# Mutations in a minibinder modelled against beta-lactamase

The target was a beta-lactamase, an enzyme that hydrolyses beta-lactam antibiotics. The site lay mainly on two helices, one near each end of the target sequence, and extended onto neighboring strands.

Target sequence: MKRIVSIWILLMSLTMTCQTKNSPEKETLVPEFSKILDSLKVKGAVLIYDFSKKTYYSNDFSWAKKGNIPASTFKIPNSIIALETGVIKNDSAIFKWNGEQRWNKKWEQDLTFKEAFQFSCVPCYQEVARKIGVERMKTYLKKINYKEMIFDSSTIDNFWLEGESKITQTQQIQFLKRFYFSELPISKRTESIVKNILLIEKTDAYTLSGKTGLSVKNEWYNGWFVGYFEAKNKVYFFATNLEPIKKEAYNDEFLSARIMATKTAFKTLKNLK

Starting binder, 79 residues: MDFDELFDALEKEKSMEDALEFAIKLLEESEDVEEDYEIAYAALIYYYLKNPEVSKEEFYEKAEEFTKRFREVRDRLRR

Predicted structure:
């Protein structure tokens, strides 16, 4: 037994050394993702992490390592922190509308926690951030290792929408991976509630969870779709970040391109050998 | 219809023109036209990826036609 175990450990070590010694996680270029983006008249990157293969797939790893304003993708950590601090009590929570005019008519009503997330209710989550407050927001973002948020008391309810706060596609996936595998220092209750509000669609074949985001700076739109995809006991993490090919090229397709690019990329990966 | 099933269905079409006609029919019969547009457009891109004989010009022409039809269906439903 000891000699068999030693030989097996040496063979495993040699195999792992040959395959993964200098890179714990592989990066594999997928040029087909660029053809998808060209077809959508956008630029950017799709980044997909296959957990079972420990491999990142992308058309552009330089883009994937560039920081962007998180926009509404920040609702994920904001929801986590709100539950952990007790600002949001539970999954039955209601965001009360105070009768004020809001530029999105879907926000002019009382919303459940899930609806506020799904409709991307900015004023709902600005109120949450104000109730959390600067000191707790800083403490909890550090605790969950959600990096490079820059804010103070004057920007507490706006720092994820504009300013210098940035996150990369790689960082989005790494955060979502830690969240998915219960590696964040948060309660199982918070984890369960947030996993439920992230759910977009569930079929017999797969489950898709995630959040879109959209920012604008100097008339340039930057679009996010981040999350995870579960099929056949496997999980894939994704972060798509796109921009129009030119400054004024915002159109009906750009919002949809975040989702179209992601879904087409997954189908492409399933059929690549 | 999930996206995997739709992608498989469009992949079987004999031409980009037939794939477009299938996608348009899906929109015309749709209960959630925005969601079905997103899934069907992604499936048309996938068809293009799998059929290198389809020119870039033909794909863009058909994709633009599909988006125009989506806008027409969406606008009818909003009335």
């Amino acid at each position: 037994m000891k000699r068999i175990v030693s030989i097996w450990i040496l063979l495993m070590s040699l195999t792992m050394t040959c395959q993964t010694k200098n890179s714990p996680e592989k990066e594999t270029l997928v040029p087909e993702f660029s053809k998808i983006l060209d077809s959508l008249k956008v630029k950017g990157a799709v980044l997909i992490y296959d957990f079972s293969k420990k491999t990142y797939y992308s058309n552009d790893f330089s883009w994937a390592k560039k920081g962007n304003i998180p926009a509404s993708t920040f609702k994920i950590p904001n929801s986590i922190i709100a539950l952990e601090t007790g600002v949001i009590k539970n999954d039955s929570a209601i965001f009360k509308w105070n009768g004020e005019q809001r530029w999105n008519k879907k926000w002019e009503q009382d919303l459940t926690f899930k609806e506020a997330f799904q409709f991307s209710c900015v004023p709902c989550y600005q109120e949450v951030a104000r109730k959390i407050g600067v000191e707790r927001m800083k403490t909890y973002l550090k605790k969950i290792n959600y990096k490079e948020m820059i804010f103070d008391s004057s920007t507490i309810d706006n720092f994820w929408l504009e300013g210098e706060s940035k996150i990369t596609q790689t960082q989005q996936i790494q955060f979502l991976k830690r969240f998915y595998f219960s590696e964040l220092p948060i309660s199982k209750r918070t984890e369960s509630i947030v996993k439920n509000i992230l759910l977009i669609e569930k079929t017999d074949a797969y489950t898709l969870s995630g959040k879109t985001g959209l920012s604008v700076k100097n008339e340039w739109y930057n679009g996010w779709f981040v999350g995870y995809f579960e099929a056949k006991n496997k999980v894939y993490f994704f972060a798509t970040n796109l921009e129009p090919i030119k400054k004024e090229a915002y159109n009906d397709e750009f919002l949809s391109a975040r989702i179209m690019a992601t879904k087409t990329a997954f189908k492409t990966l399933k059929n690549l050998k | 219809m999930d996206f995997d099933e739709l992608f498989d269905a469009l992949e079987k079409e004999k031409s980009m023109e037939d794939a477009l006609e299938f996608a348009i029919k899906l929109l015309e019969e749709s209960e959630d036209v925005e969601e079905d547009y997103e899934i069907a457009y992604a499936a048309l891109i996938y068809y293009y990826l799998k059929n290198p004989e389809v020119s870039k010009e033909e794909f863009y022409e058909k994709a633009e036609e599909f988006t125009k039809r989506f806008r027409e269906v969406r606008d009818r439903l909003r009335r």

All structures and binding effects described here were predicted by computation, and none was measured in a laboratory.

In the starting model, binder helix 1 lay against target Y206, F229 and the lysine-rich stretch from K263 to K270. Binder helix 3 crossed both target helices, covering target I36, L40 and M260, while binder helix 4 reached target D38, S39 and K41. Each variant was made from the best design so far, the incumbent, and compared with it. Mutated positions always refer to the binder.

## 1. Positions 4, 40 and 60

With D to E at position 4, A to G at position 40 and Y to F at position 60, the variant was expected to be a stronger binder and became the incumbent. In helix 1, binder D4 had formed salt bridges with target K267 and K270, whereas the longer E4 paired only with K270. In helix 4, binder F60 still rested on target S39 and K41 but, lacking a hydroxyl, lost the hydrogen bond to the backbone of target D38. Binder G40 made no lasting target contact, although its neighbor Y41 gained a hydrogen bond to the backbone of target S39. No single mutation could be credited.

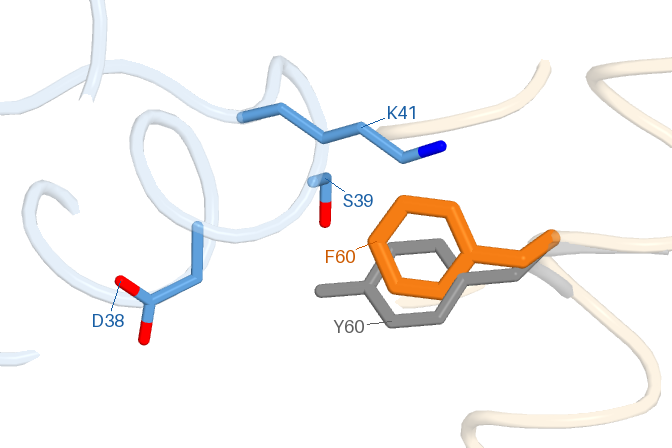
Y to F at position 60 is shown near target D38, S39 and K41, with the old side chain gray, the new one orange and target residues blue. Each close-up shows one of several predicted models, with close polar atoms joined by dashes; the description keeps to bonds found in a majority of the models.

## 2. Positions 10 and 39

Combining L to I at position 10 with I to N at position 39 was predicted to improve binding, and both were carried forward. Position 10 had no stable target contact in either form. In helix 3, binder I39 had only grazed target K263, but N39 formed a hydrogen bond with it, and binder F7 also settled against that lysine. The backbone hydrogen bond made by binder Y41 disappeared. An amide plausibly suited the lysine's charged tip better than a hydrocarbon did, though its effect was not isolated.

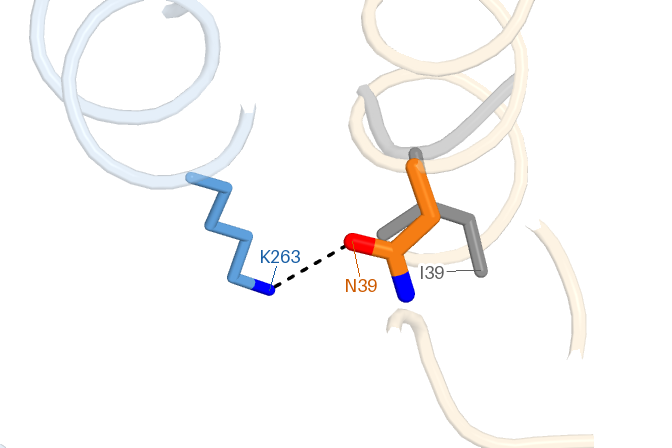
I to N at position 39 is shown beside target K263.

## 3. Positions 2, 8 and 11

The variant carrying D to T at position 2, D to E at position 8 and E to R at position 11 was disfavored by the calculation and set aside. Binder T2 stayed against target T203 and Y206, and binder E8 preserved the salt bridge to target K267. Binder R11 lost the faint contact that E11 had made with the same lysine. Reduced negative charge near the target's lysines may have outweighed a new salt bridge between binder R74 and target D252.

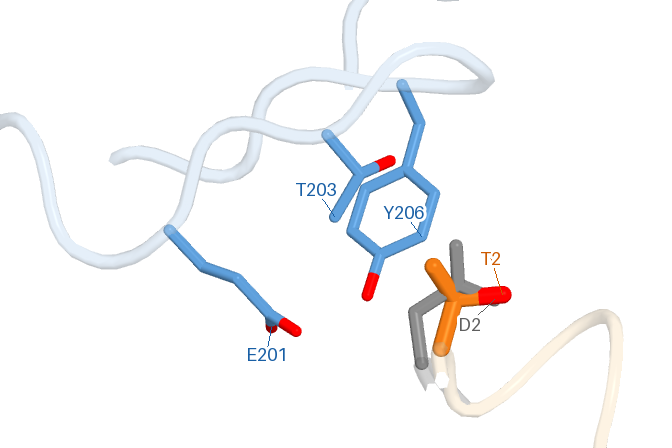
D to T at position 2 is shown with target E201, T203 and Y206.

## 4. Positions 4, 7 and 38

Together, E to L at position 4, F to Y at position 7 and E to R at position 38 were predicted to impair binding severely, so the incumbent stood. Binder E4 had paired with target K270, and binder F7 had lain against target K263, T264 and K267. Binder E38 had hydrogen-bonded to target S256 and touched target I259 and M260. The variant could not be placed reliably on the target, leaving its contacts and the responsible mutation unknown.

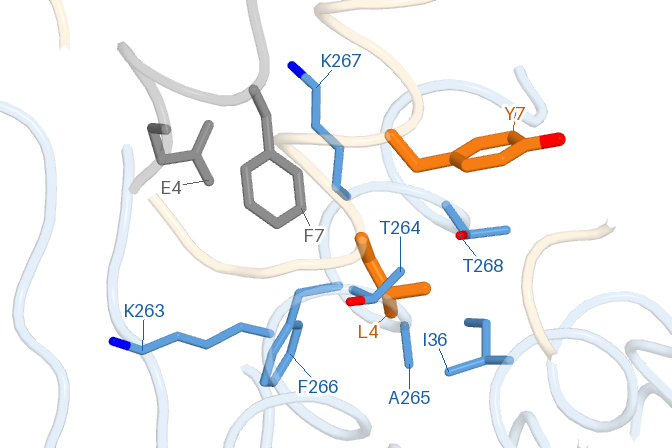
E to L at position 4 and F to Y at position 7 are overlaid on the incumbent's pose near target K263, T264 and K267.

## 5. Positions 46 and 60

Introducing Y to F at position 46 and F to E at position 60 left predicted binding about the same, and neither was adopted. Binder F46, in helix 3, lost the hydrogen bond to target N271 but lay against both that residue and target K267. Binder E60 no longer engaged target S39 and K41. Unless the mutations offset each other, both the hydroxyl at position 46 and the ring at position 60 were dispensable.

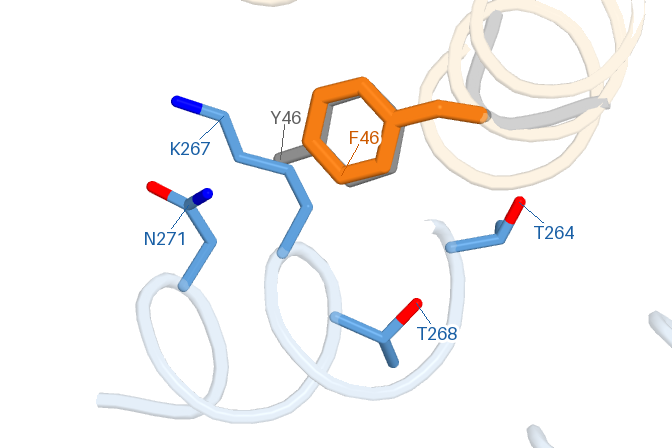
Y to F at position 46 is shown with target T264, K267, T268 and N271.

## 6. Positions 45, 46 and 60

A variant with I to M at position 45, Y to E at position 46 and F to M at position 60 was expected to be a much weaker binder and was dropped. Binder M45 retained isoleucine's partners, target I36, S39, L40 and T264. Binder E46 likewise kept target K267 and N271, while binder M60 touched only target K41. Nearby, binder A42 lost target M260 and binder Y48 lost target K35. A flexible methionine, or a charge in place of a ring, may have shifted the seating of helix 3.

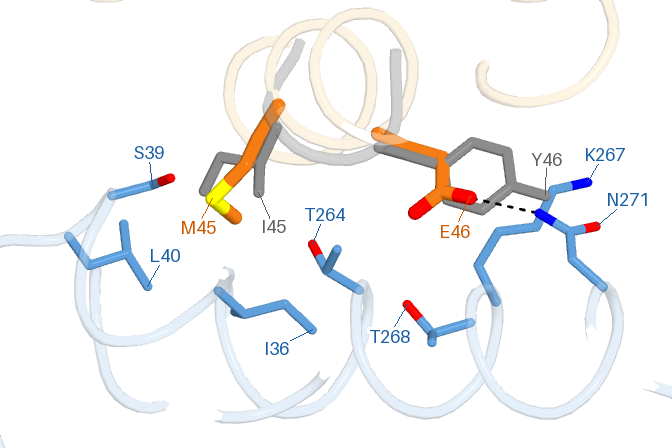
I to M at position 45 and Y to E at position 46 are shown with target I36, L40, T264, K267 and N271.

## 7. Positions 4 and 49

Pairing E to D at position 4 with L to K at position 49 was strongly disfavored by the calculation, and neither was kept. Binder D4 bridged target K267 and K270 but no longer reached target Y206. In helix 3, binder L49 had covered target K35 and I36, whereas K49 touched only the isoleucine. Binder F7 also lost target K263, and the backbone of binder A42 lost a hydrogen bond to target T264. A positive charge was probably ill suited to a nonpolar spot beside a lysine, although the reversion at position 4 may have contributed.

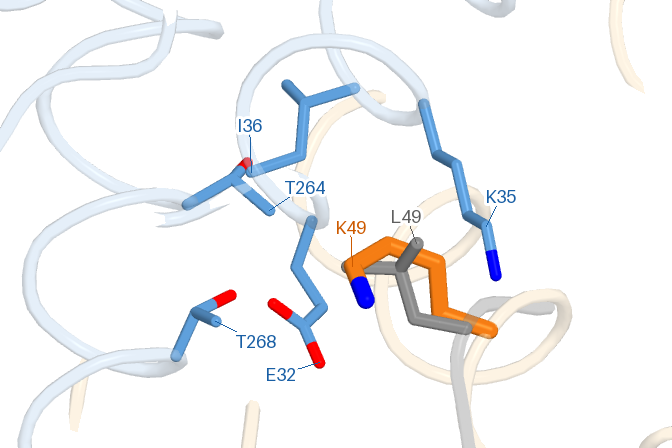
L to K at position 49 is shown near target E32, K35 and I36.

## 8. Positions 4 and 46

The mutations E to A at position 4 and Y to H at position 46 were predicted to impair binding and were discarded. Binder A4 still touched target Y206 but could not form the salt bridge to target K270. Binder H46 stayed on target K267 without bonding to target N271. Because phenylalanine had given up that hydrogen bond at little apparent cost, the missing charge or the smaller, more polar ring seemed a likelier cause.

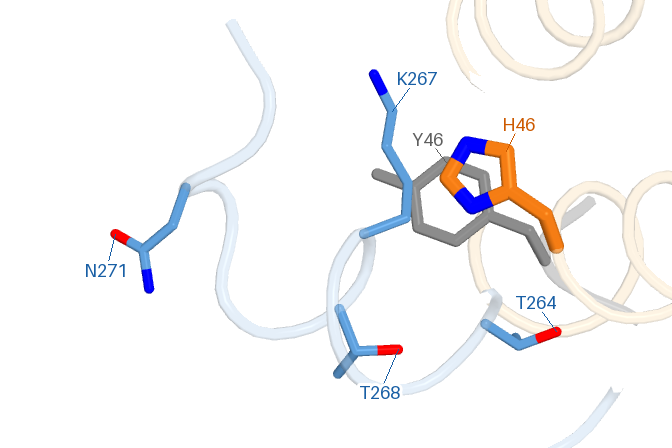
Y to H at position 46 is shown with target T264, K267, T268 and N271.

## 9. Positions 3 and 7

With F to Y at both positions 3 and 7, the design was expected to be a far weaker binder, and the phenylalanines were retained. Binder Y3 met the same target residues as before, Y206, F229 and K263. Binder Y7 remained on target T264 and K267 and gained a hydrogen bond to the threonine, but lost target K263. Partly burying a hydroxyl costs favorable interactions with water, which the new bond may not have repaid.

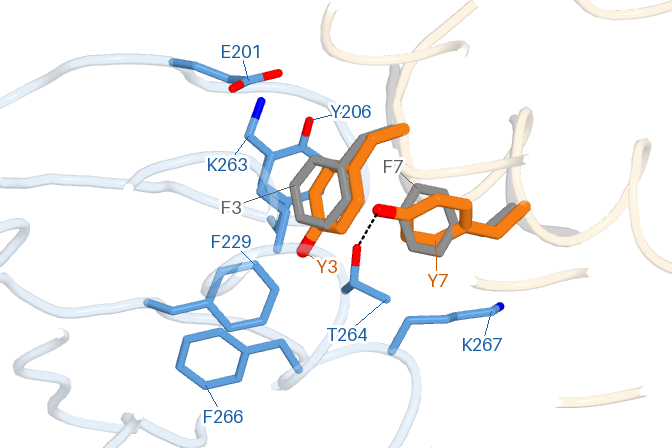
F to Y at positions 3 and 7 is shown with target Y206, F229, K263, T264 and K267.

## 10. Positions 37 and 38

Changing Y to L at position 37 and E to N at position 38 was predicted to impair binding greatly, leaving the incumbent in place. Both original side chains had lain on target M260. Binder L37 merely brushed target D252 and S256, while binder N38 kept the hydrogen bond to target S256 but lost target I259 and M260. The shorter side chains apparently left this nonpolar patch less covered, and salt bridges gained elsewhere did not compensate.

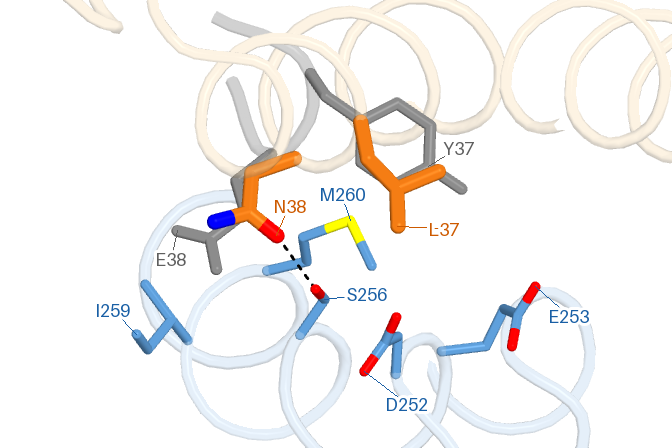
Y to L at position 37 and E to N at position 38 are shown with target D252, S256, I259 and M260.

## 11. Positions 39 and 59

The combination of N to F at position 39 and F to Y at position 59 was heavily disfavored by the calculation and was not pursued. Binder Y59, in helix 4, stayed against target S39 and added a hydrogen bond to its backbone. Binder F39 lost the bond to target K263 and found no steady partner, while binder helix 1 lost its contacts with target Y206 and F229. The bulky ring at position 39 may have displaced that helix.

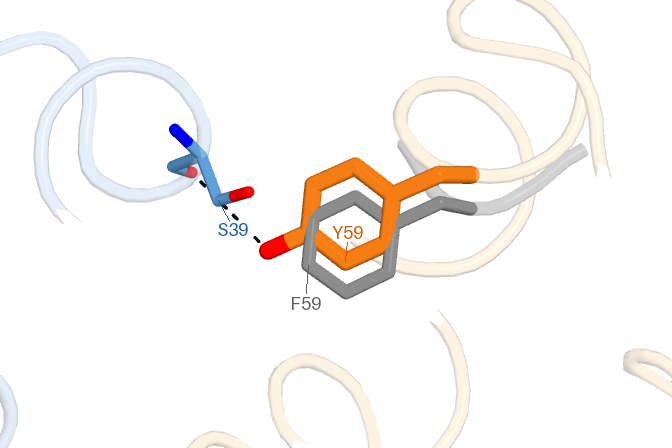
F to Y at position 59 is shown beside target S39.

## 12. Positions 41 and 60

For Y to F at position 41 and F to R at position 60, the calculation showed no clear preference, so the incumbent remained. Binder F41 covered target L40 and M260 as tyrosine had, suggesting that the ring was the useful part. Binder R60 lost target S39 and K41, while binder K56 and R74 gained salt bridges to target D38 and D252, respectively. Position 60 again appeared tolerant, though these gains could have masked a cost.

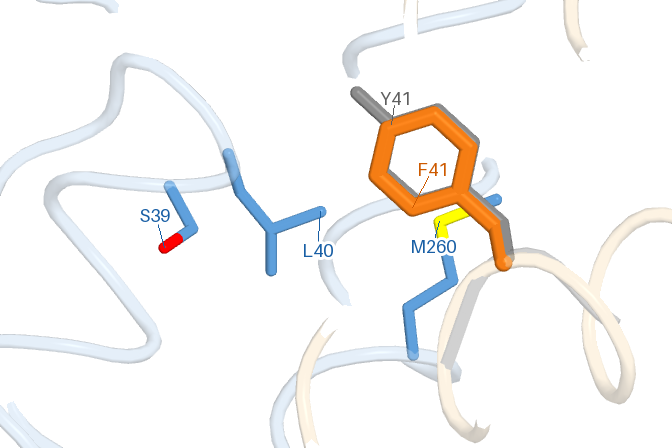
Y to F at position 41 is shown with target S39, L40 and M260.

## 13. Positions 48, 49 and 60

Jointly, Y to N at position 48, L to Y at position 49 and F to H at position 60 were predicted to impair binding sharply, and none was retained. Binder N48 lost target K35 and only skimmed target S39. Binder Y49 exchanged target K35 and I36 for target E32 and T268. Since binder H60 preserved the earlier contacts, the loss of packing over target K35 and I36 was the more plausible explanation.

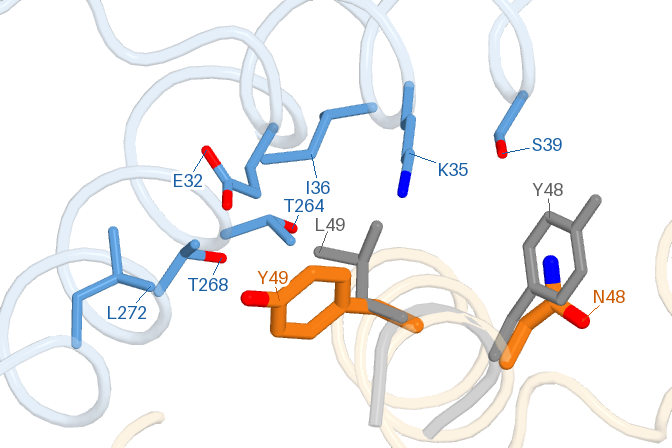
Y to N at position 48 and L to Y at position 49 are shown with target E32, K35, I36, S39 and T268.

## 14. Positions 6 and 16

The variant with L to I at position 6 and M to F at position 16 was favored by the calculation and became the incumbent. These positions, in helices 1 and 2, made no persistent target contact before or after mutation. Binder E4 gained a salt bridge to target K267, and binder F7 lost target K263. The contacts did not clearly explain the gain, which may have reflected packing within the binder.

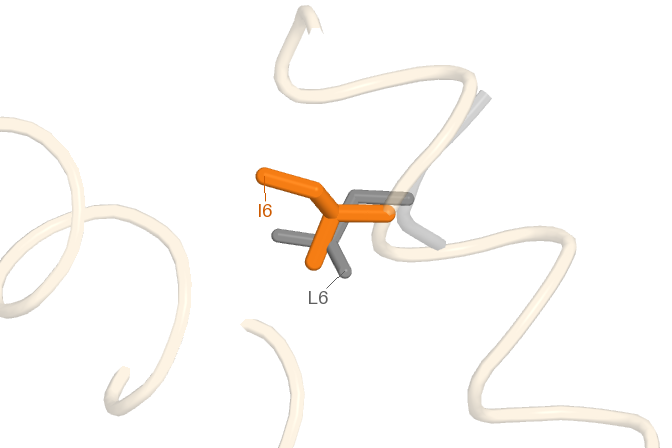
L to I at position 6 is shown with no target residue close enough to draw.

## Final design and site preferences

The best design was variant 14, which had a confidently modelled interface and was expected to be a much stronger binder than the starting design. It carried the mutations of variants 1, 2 and 14, giving binder E4, I6, I10, F16, N39, G40 and F60.

Final sequence: MDFEEIFDAIEKEKSFEDALEFAIKLLEESEDVEEDYENGYAALIYYYLKNPEVSKEEFFEKAEEFTKRFREVRDRLRR

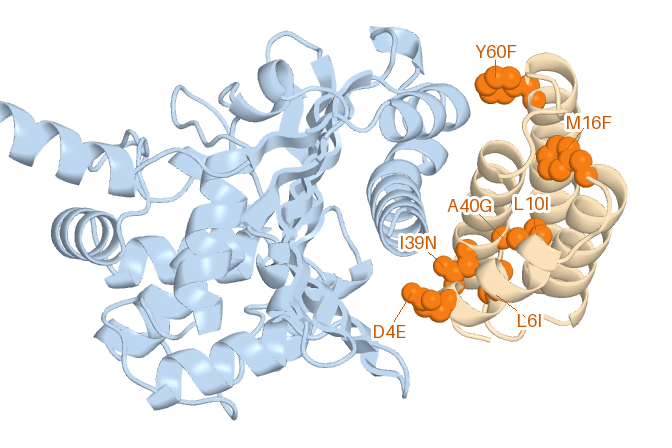
The final complex is shown with the target pale blue, the binder pale orange and side chains that differ from the start as orange spheres.

Because mutations were tested in groups, preferences at single positions remained inferences. In binder helix 1, the predictions favored phenylalanines at positions 3 and 7, against target Y206, F229, T264 and the nearby lysine stems. They also favored acidic residues at positions 4 and 8, facing target K267 and K270.

In binder helix 3, the preferred designs covered target M260 with binder Y37, E38 and an aromatic ring at position 41, and offered target K263 a small hydrogen-bonding partner at position 39. They placed aliphatic binder I45 and L49 over target I36, binder Y48 on target K35, and tyrosine or phenylalanine at position 46 against target K267. Position 60 appeared to tolerate either charge.

The predictions argued against added hydroxyls on the helix 1 rings, more positive charge near the target's lysines, and shorter side chains at positions 37, 38 and 48. They likewise disfavored variants with glutamate or histidine at position 46, or bulky rings at positions 39 and 49. Overall, they favored preserving the fitted nonpolar contacts over adding hydrogen bonds or salt bridges at their expense.